# Shaping a nanobody against a metal-dependent regulator

The starting design is a 117-residue nanobody modelled against a largely helical face of a metal-dependent transcriptional regulator from Methanoregulaceae. Every structure and outcome here is predicted; none comes from measurement.

Target sequence: MRKKTIEEYIELIYSLEKRDGHAHTGLIASEMNIKPPSVTQMLQKLKREGLVCYQSYSGATLTPKGNEMARRLMEKHRVIEEFLKMIGIEQNVAELEACQIEHHVSINTARQVERFVRYLKKKNDDEGWLDEFKKTVMI

Starting nanobody: QVQLAESGGGLVQPGGSLRLSCSASGGISRLFIMGWYRQAPGKQRELVASIRYFIGEKTNYADSVKGRFTISRDNVEKRVYLEMNNLKPEDTAVYYCNATTSSGNYWGQGTQVTVSS

The predicted pose of the binder on its target:
Amino acid sequence: MRKKTIEEYIELIYSLEKRDGHAHTGLIASEMNIKPPSVTQMLQKLKREGLVCYQSYSGATLTPKGNEMARRLMEKHRVIEEFLKMIGIEQNVAELEACQIEHHVSINTARQVERFVRYLKKKNDDEGWLDEFKKTVMI
Amino acid sequence: QVQLAESGGGLVQPGGSLRLSCSASGGISRLFIMGWYRQAPGKQRELVASIRYFIGEKTNYADSVKGRFTISRDNVEKRVYLEMNNLKPEDTAVYYCNATTSSGNYWGQGTQVTVSS
């Protein structure tokens, strides 16, 4: 099972839990455009791995371990999105691309990017260098 | 804090059309899902349509509105639309915009849609 697929399920369950209180198997199947038996098989796997609480009629929620995985993904997403916007990527594109990139970047890499972004923001508050940078993009 | 502003409700004849709009404003947070719910008097609030912003774009519809309603979004602004066609008296309700983000689940104030002759 691919890491990206597991992380996509975790993110989906997180979002549906936040909206609805839990993620029903039928809604997950519809959202992922796959058949309900495939969703049930994955949810049972995630339950065995301690990532979700799952019951057929109640749907799925995240365990503390599953929520920690979601938290790490959200941390990576936030940092990557912030960096992309800083270098001039349009907000909707930055949000979508950060969503893809987060599955392929380690948490340590994301934290180094965060350090760099914080440094650059501090320098920009003092010196306005981002305006200069954006001018060089248009040759 | 995300703030949601709906517009586009009103009175329309059976078979008519309306377009609802909802804009999201406020602090930066990861947007997961936006959508529309409705609540008729004496009934529970029900999902009408939703659009997901991650794992690729995906729309969902209540069975009662499939083929008649279309949800879409503005790719530049955080705004969603609900195109409502072939409206029926049973579509009469207060329509609420909903947004689910990493910071919370947010609701608009609602806009009345009335389908009556």

Numbering runs sequentially along each chain, not by an antibody scheme. In CDR1, binder Arg30 forms salt bridges with target Glu11 and Glu102, while Phe32 lies against target Tyr14, Ser15 and Met74. CDR2 touches the target around Leu12 and Glu31, and CDR3 reaches target Arg19. Each variant alters the parent, meaning the best design so far.

## CDR2 and the base of CDR3

What happens when Arg52 goes to Lys in CDR2 and Gly104 to Pro in CDR3?

Result: The variant scores far below the parent. Arg52 had a salt bridge and a backbone hydrogen bond with target Glu31, while Gly104 only grazed target Lys18. No reliable pose emerges. Lysine has fewer hydrogen-bond donors and proline restricts the backbone, so either could be responsible.

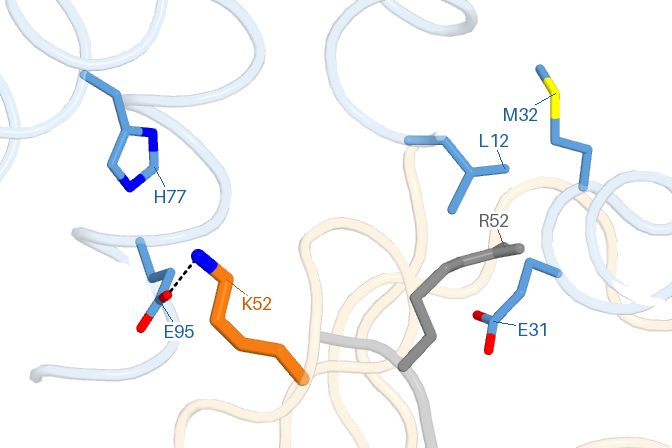
Arg52 to Lys near target Glu31, with the old side chain gray, the new one orange and target residues blue. Here and below, any dashes link polar atoms that lie close in one sampled model; only those that persist from model to model count as bonds in the text.

How do Tyr53 to Arg and Phe54 to Met fare in CDR2?

Result: The score is about level, and the parent stays. Tyr53 only brushed target Leu96; arginine packs there, hydrogen-bonds to target Asn92 and pairs with Glu95. Phe54 covered target Glu11, Leu12 and Ser15, but methionine keeps only Leu12. Framework bonds to target Glu31, Asn92 and Glu95 also disappear, so gains and losses may cancel.

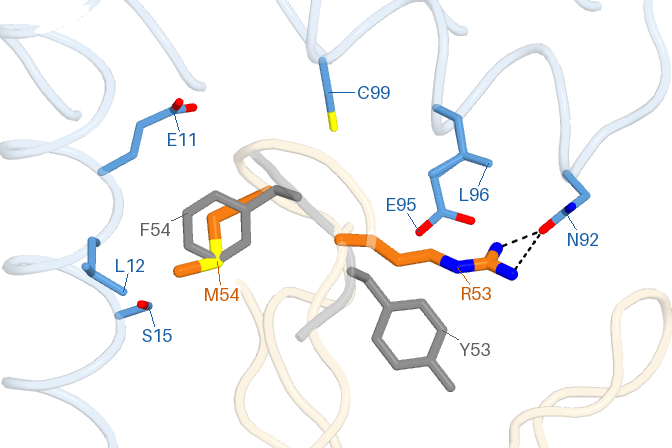
Tyr53 to Arg and Phe54 to Met, with target Leu12, Asn92, Glu95 and Leu96.

What does Asn98 to Glu do in CDR3?

Result: It is expected to hurt. Both side chains merely skim target Arg19, so the new charge finds no salt bridge. Binder Asn105 meanwhile loses its hydrogen bond and packing with Arg19, which may explain the drop.

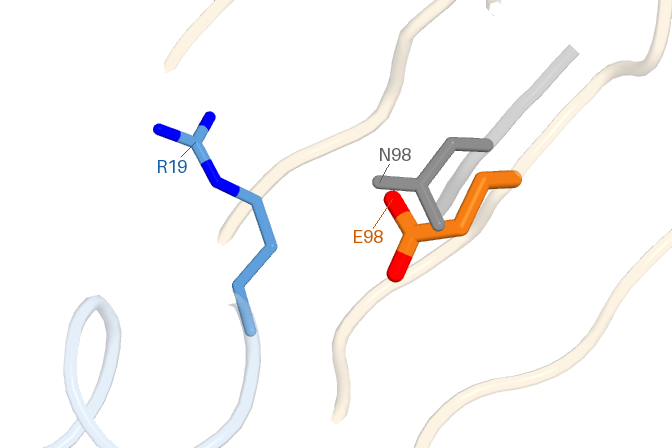
Asn98 to Glu beside target Arg19.

## The flanks of the helix carrying target Ser15

What about Ile55 to Leu in CDR2 together with Thr100 to Val in CDR3?

Result: This variant is superior by the score and becomes the parent. Position 55 keeps target Glu8 and trades Met32 for Leu12, a natural hydrophobic partner. Valine, shaped like threonine but without the hydroxyl, keeps target Arg19 and lets go of Lys18. Binder Asn105 stops packing against Arg19. Neither change can be credited alone.

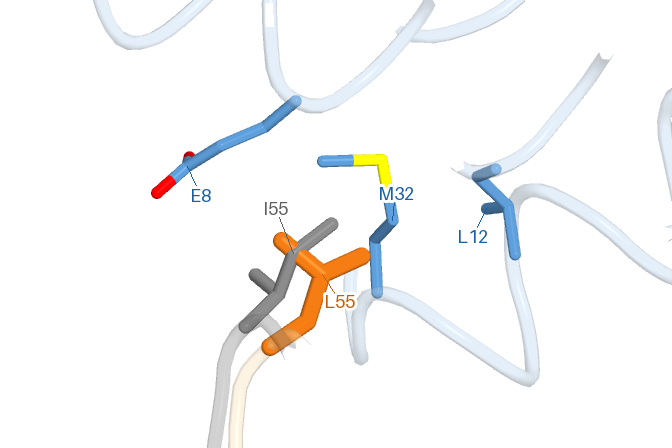
Ile55 to Leu among target Glu8, Leu12 and Met32.

How does Ser102 to Phe in CDR3 compare?

Result: It scores above the parent and is carried forward. Serine made a backbone hydrogen bond to target Tyr14 and touched Met74. Phenylalanine retains both and adds packing against target Tyr14, Ala70 and Arg71. Covering this broader patch probably outweighs binder Phe32's lost contact with Met74.

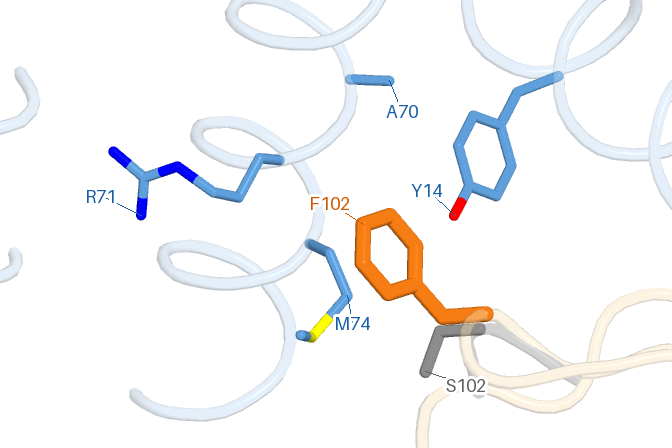
Ser102 to Phe with target Tyr14, Ala70, Arg71 and Met74.

What follows from Leu55 to Gln with Lys58 to Leu, both in CDR2?

Result: The pair is expected to hurt greatly. Leu55 rested on target Glu8 and Leu12, and Lys58 on Glu31, but the variant has no dependable pose. Adding polarity beside Leu12 or removing positive charge beside Glu31 could each be costly.

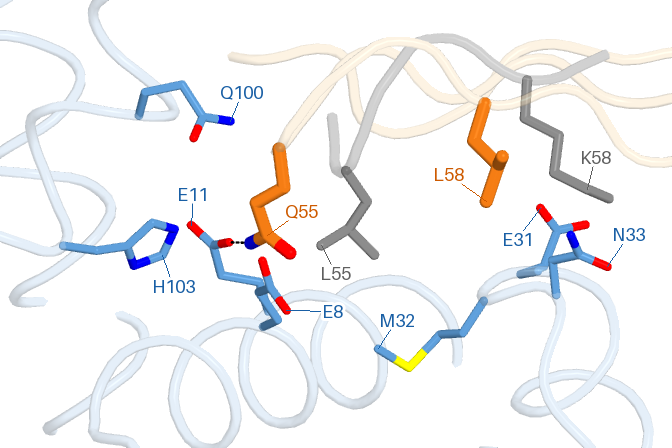
Leu55 to Gln and Lys58 to Leu, with target Glu8, Glu11 and Glu31.

And if Leu55 goes to Arg while Val100 goes to Leu?

Result: By the score, the variant is far inferior. Arg55 gains a salt bridge with target Glu8 but leaves Leu12 for Met32. Leu100 adds target Leu16 to valine's contacts with Ser15 and Arg19. The pose shifts, breaking binder Arg52's salt bridge with target Glu31 and pulling Phe32 off target Tyr14. The new contacts appear not to repay that disturbance.

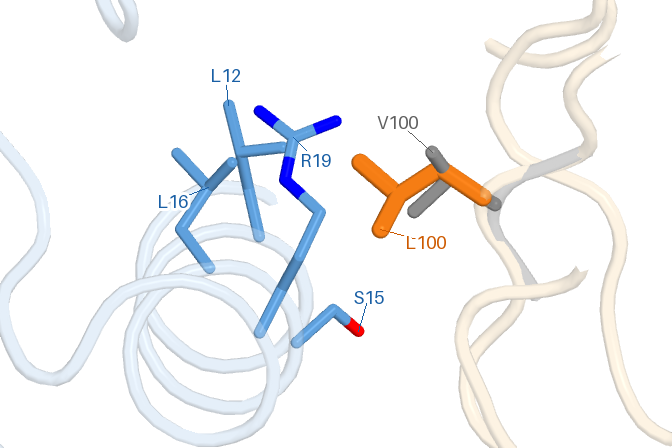
Val100 to Leu near target Ser15, Leu16 and Arg19, with the old binder laid onto the new pose.

## CDR2 around target Leu12

What is the effect of Leu55 to Phe alone?

Result: The variant scores below the parent. Phenylalanine touches target Glu8 and Leu12 just as leucine does, so the contacts leave the drop unexplained. A rigid ring may simply fit less well.

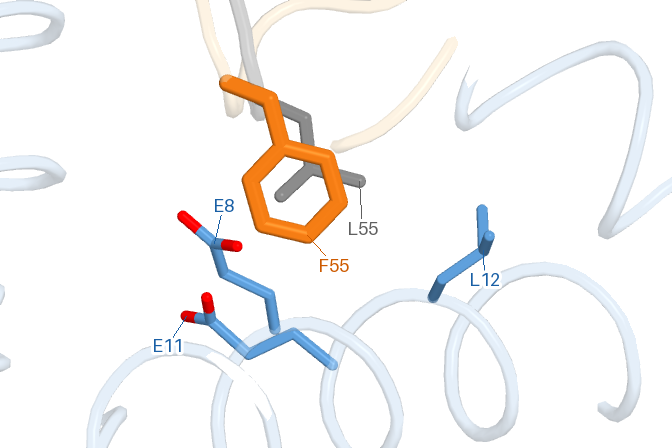
Leu55 to Phe with target Glu8, Glu11 and Leu12.

Where does Phe54 to Ala lead when paired with Asn105 to Glu in CDR3?

Result: It leads far below the parent's score. No trustworthy pose remains. Alanine is too short to replace a ring spanning target Glu11, Leu12 and Ser15, and glutamate may disturb Asn105's hydrogen bond to the backbone of target Arg19. Their shares of the loss are unknown.

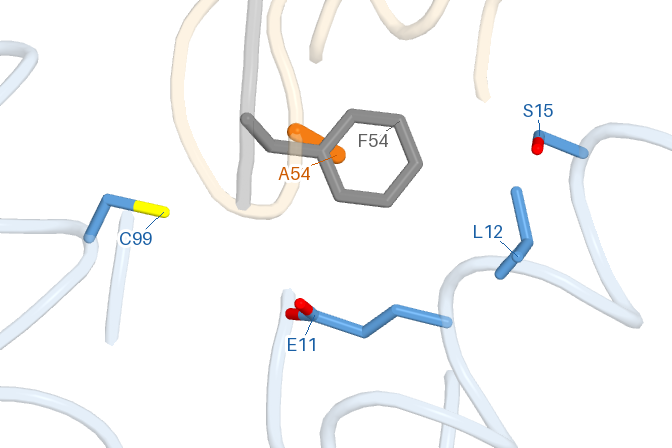
Phe54 to Ala near target Glu11, Leu12 and Ser15.

How much does Phe54 to Tyr matter?

Result: It is expected to hurt a great deal. Tyrosine keeps the packing on target Glu11, Leu12 and Ser15 and even adds a hydrogen bond to Ser15, so the contacts do not explain this. One possibility is that burying the hydroxyl costs more than its bond returns.

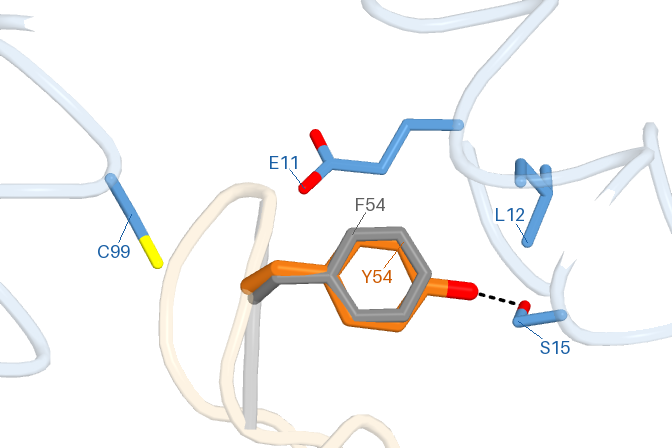
Phe54 to Tyr with target Glu11, Leu12 and Ser15.

## Around target Met74 and His77

What comes of Arg30 to Leu in CDR1 with Phe102 to Asp in CDR3?

Result: This variant is inferior by the score. Leu30 packs against target Met74 and His77 but gives up arginine's salt bridges to Glu11 and Glu102 and its hydrogen bond to His77. Asp102 makes a backbone hydrogen bond to target Lys18 and abandons the patch around Tyr14. Either loss could matter.

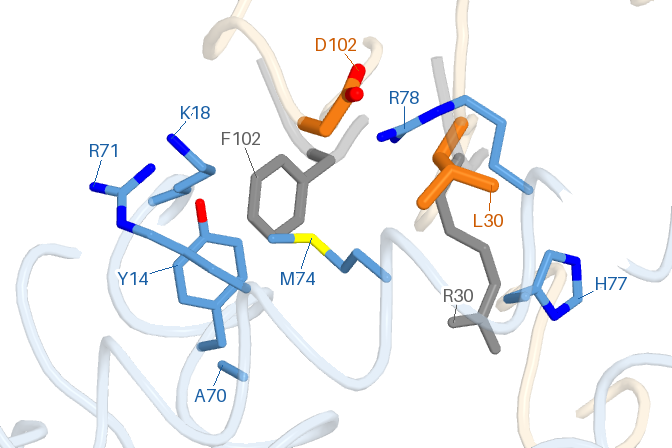
Arg30 to Leu and Phe102 to Asp, with target Tyr14, Lys18, Met74 and His77.

How do Lys58 to His and Phe102 to Tyr perform together?

Result: They score below the parent. His58 stays against target Glu31 and adds packing and a backbone hydrogen bond with target Ser30. Tyr102 keeps target Tyr14 and Met74 but loses Ala70 and Arg71, while binder Leu55 leaves target Leu12. Reduced packing may be the cause, though neither change is isolated.

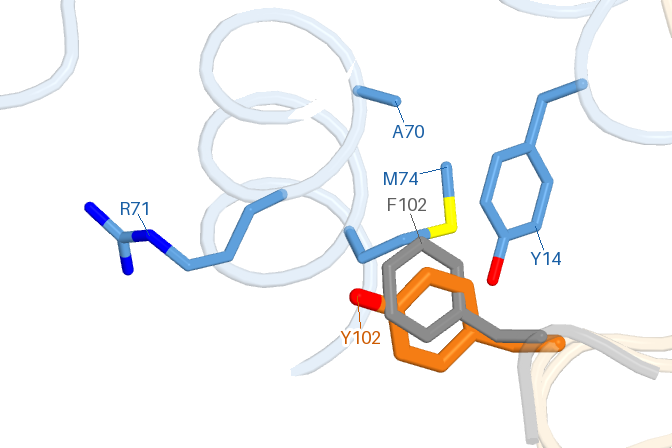
Phe102 to Tyr with target Tyr14, Ala70, Arg71 and Met74.

## Across CDR3, CDR1 and CDR2

What does Val100 to Phe do by itself?

Result: It scores far below the parent. Valine sat against target Ser15 and Arg19, whereas phenylalanine meets target Asn92, Val93 and Leu96 in a different pose. This suggests the original site lacks room for a ring.

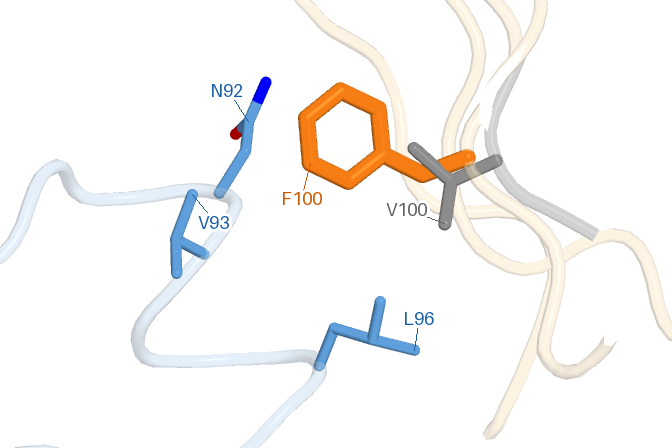
Val100 to Phe by target Asn92, Val93 and Leu96, with the old binder laid onto the new pose.

What about Arg30 to Lys combined with Val100 to Trp?

Result: The combination is far inferior by the score. Lys30 preserves the salt bridges to target Glu11 and Glu102 but not the hydrogen bond to His77. The pose differs, with Trp100 against target Leu16, Glu31 and Met32. Bulk at position 100 is the likelier cause, since phenylalanine alone also displaces the binder.

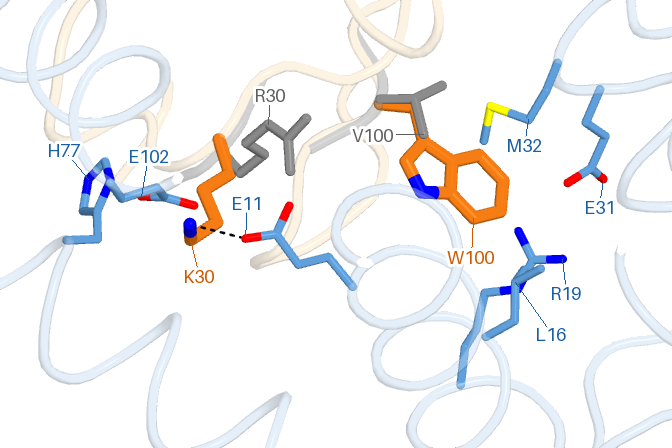
Arg30 to Lys and Val100 to Trp near target Glu11, Leu16, Glu31 and Glu102, with the old binder laid onto the new pose.

How does CDR2 respond to Tyr53 to Met with Leu55 to Asp?

Result: A large drop puts the variant below the parent. Tyr53 only grazed target Cys99, and methionine finds no lasting partner. Asp55 gives up packing on target Glu8 and Leu12 and brings negative charge close to Glu11. Repulsion there may explain why binder Phe54 also loses its hold.

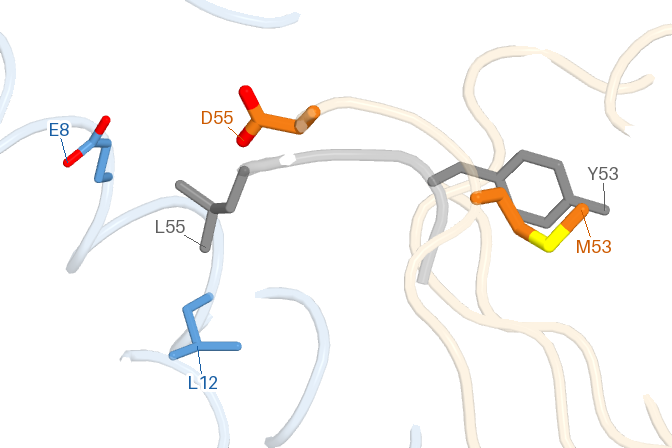
Tyr53 to Met and Leu55 to Asp, with target Glu8 and Leu12.

## What the target wants

The best design carries Ile55 to Leu, Thr100 to Val and Ser102 to Phe. It scores far above the start, though its predicted interface is only moderately confident.

Final nanobody: QVQLAESGGGLVQPGGSLRLSCSASGGISRLFIMGWYRQAPGKQRELVASIRYFLGEKTNYADSVKGRFTISRDNVEKRVYLEMNNLKPEDTAVYYCNAVTFSGNYWGQGTQVTVSS

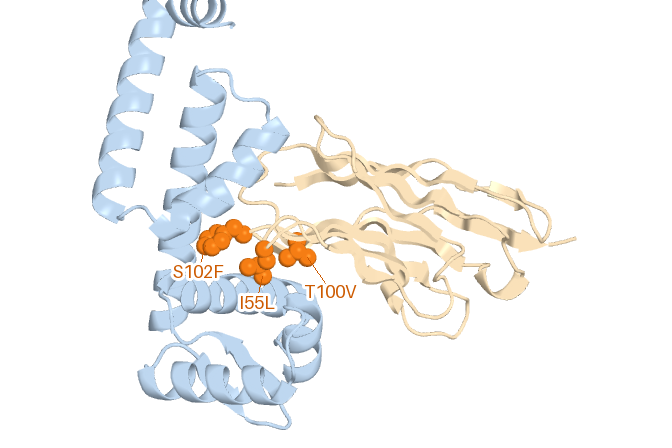
The final complex, with the target pale blue, the binder pale orange and the changed side chains as orange spheres.

The predictions favor nonpolar side chains of well-matched size: binder Phe54 and Leu55 around target Leu12, compact Val100 against target Ser15 and Arg19, and Phe102 across target Tyr14, Ala70, Arg71 and Met74.

Around these, they favor keeping binder Arg30 by target Glu11 and Glu102, Arg52 and Lys58 by target Glu31, and Asn105 by target Arg19, although these positions are changed only in pairs.

They disfavor tyrosine at binder position 54, phenylalanine at 55, glutamate at 98 and large side chains at 100. Polar or charged residues at 55 also look unsuitable, on evidence from paired changes. An added hydrogen bond or salt bridge is no guarantee of gain, especially when the pose moves or existing packing is lost.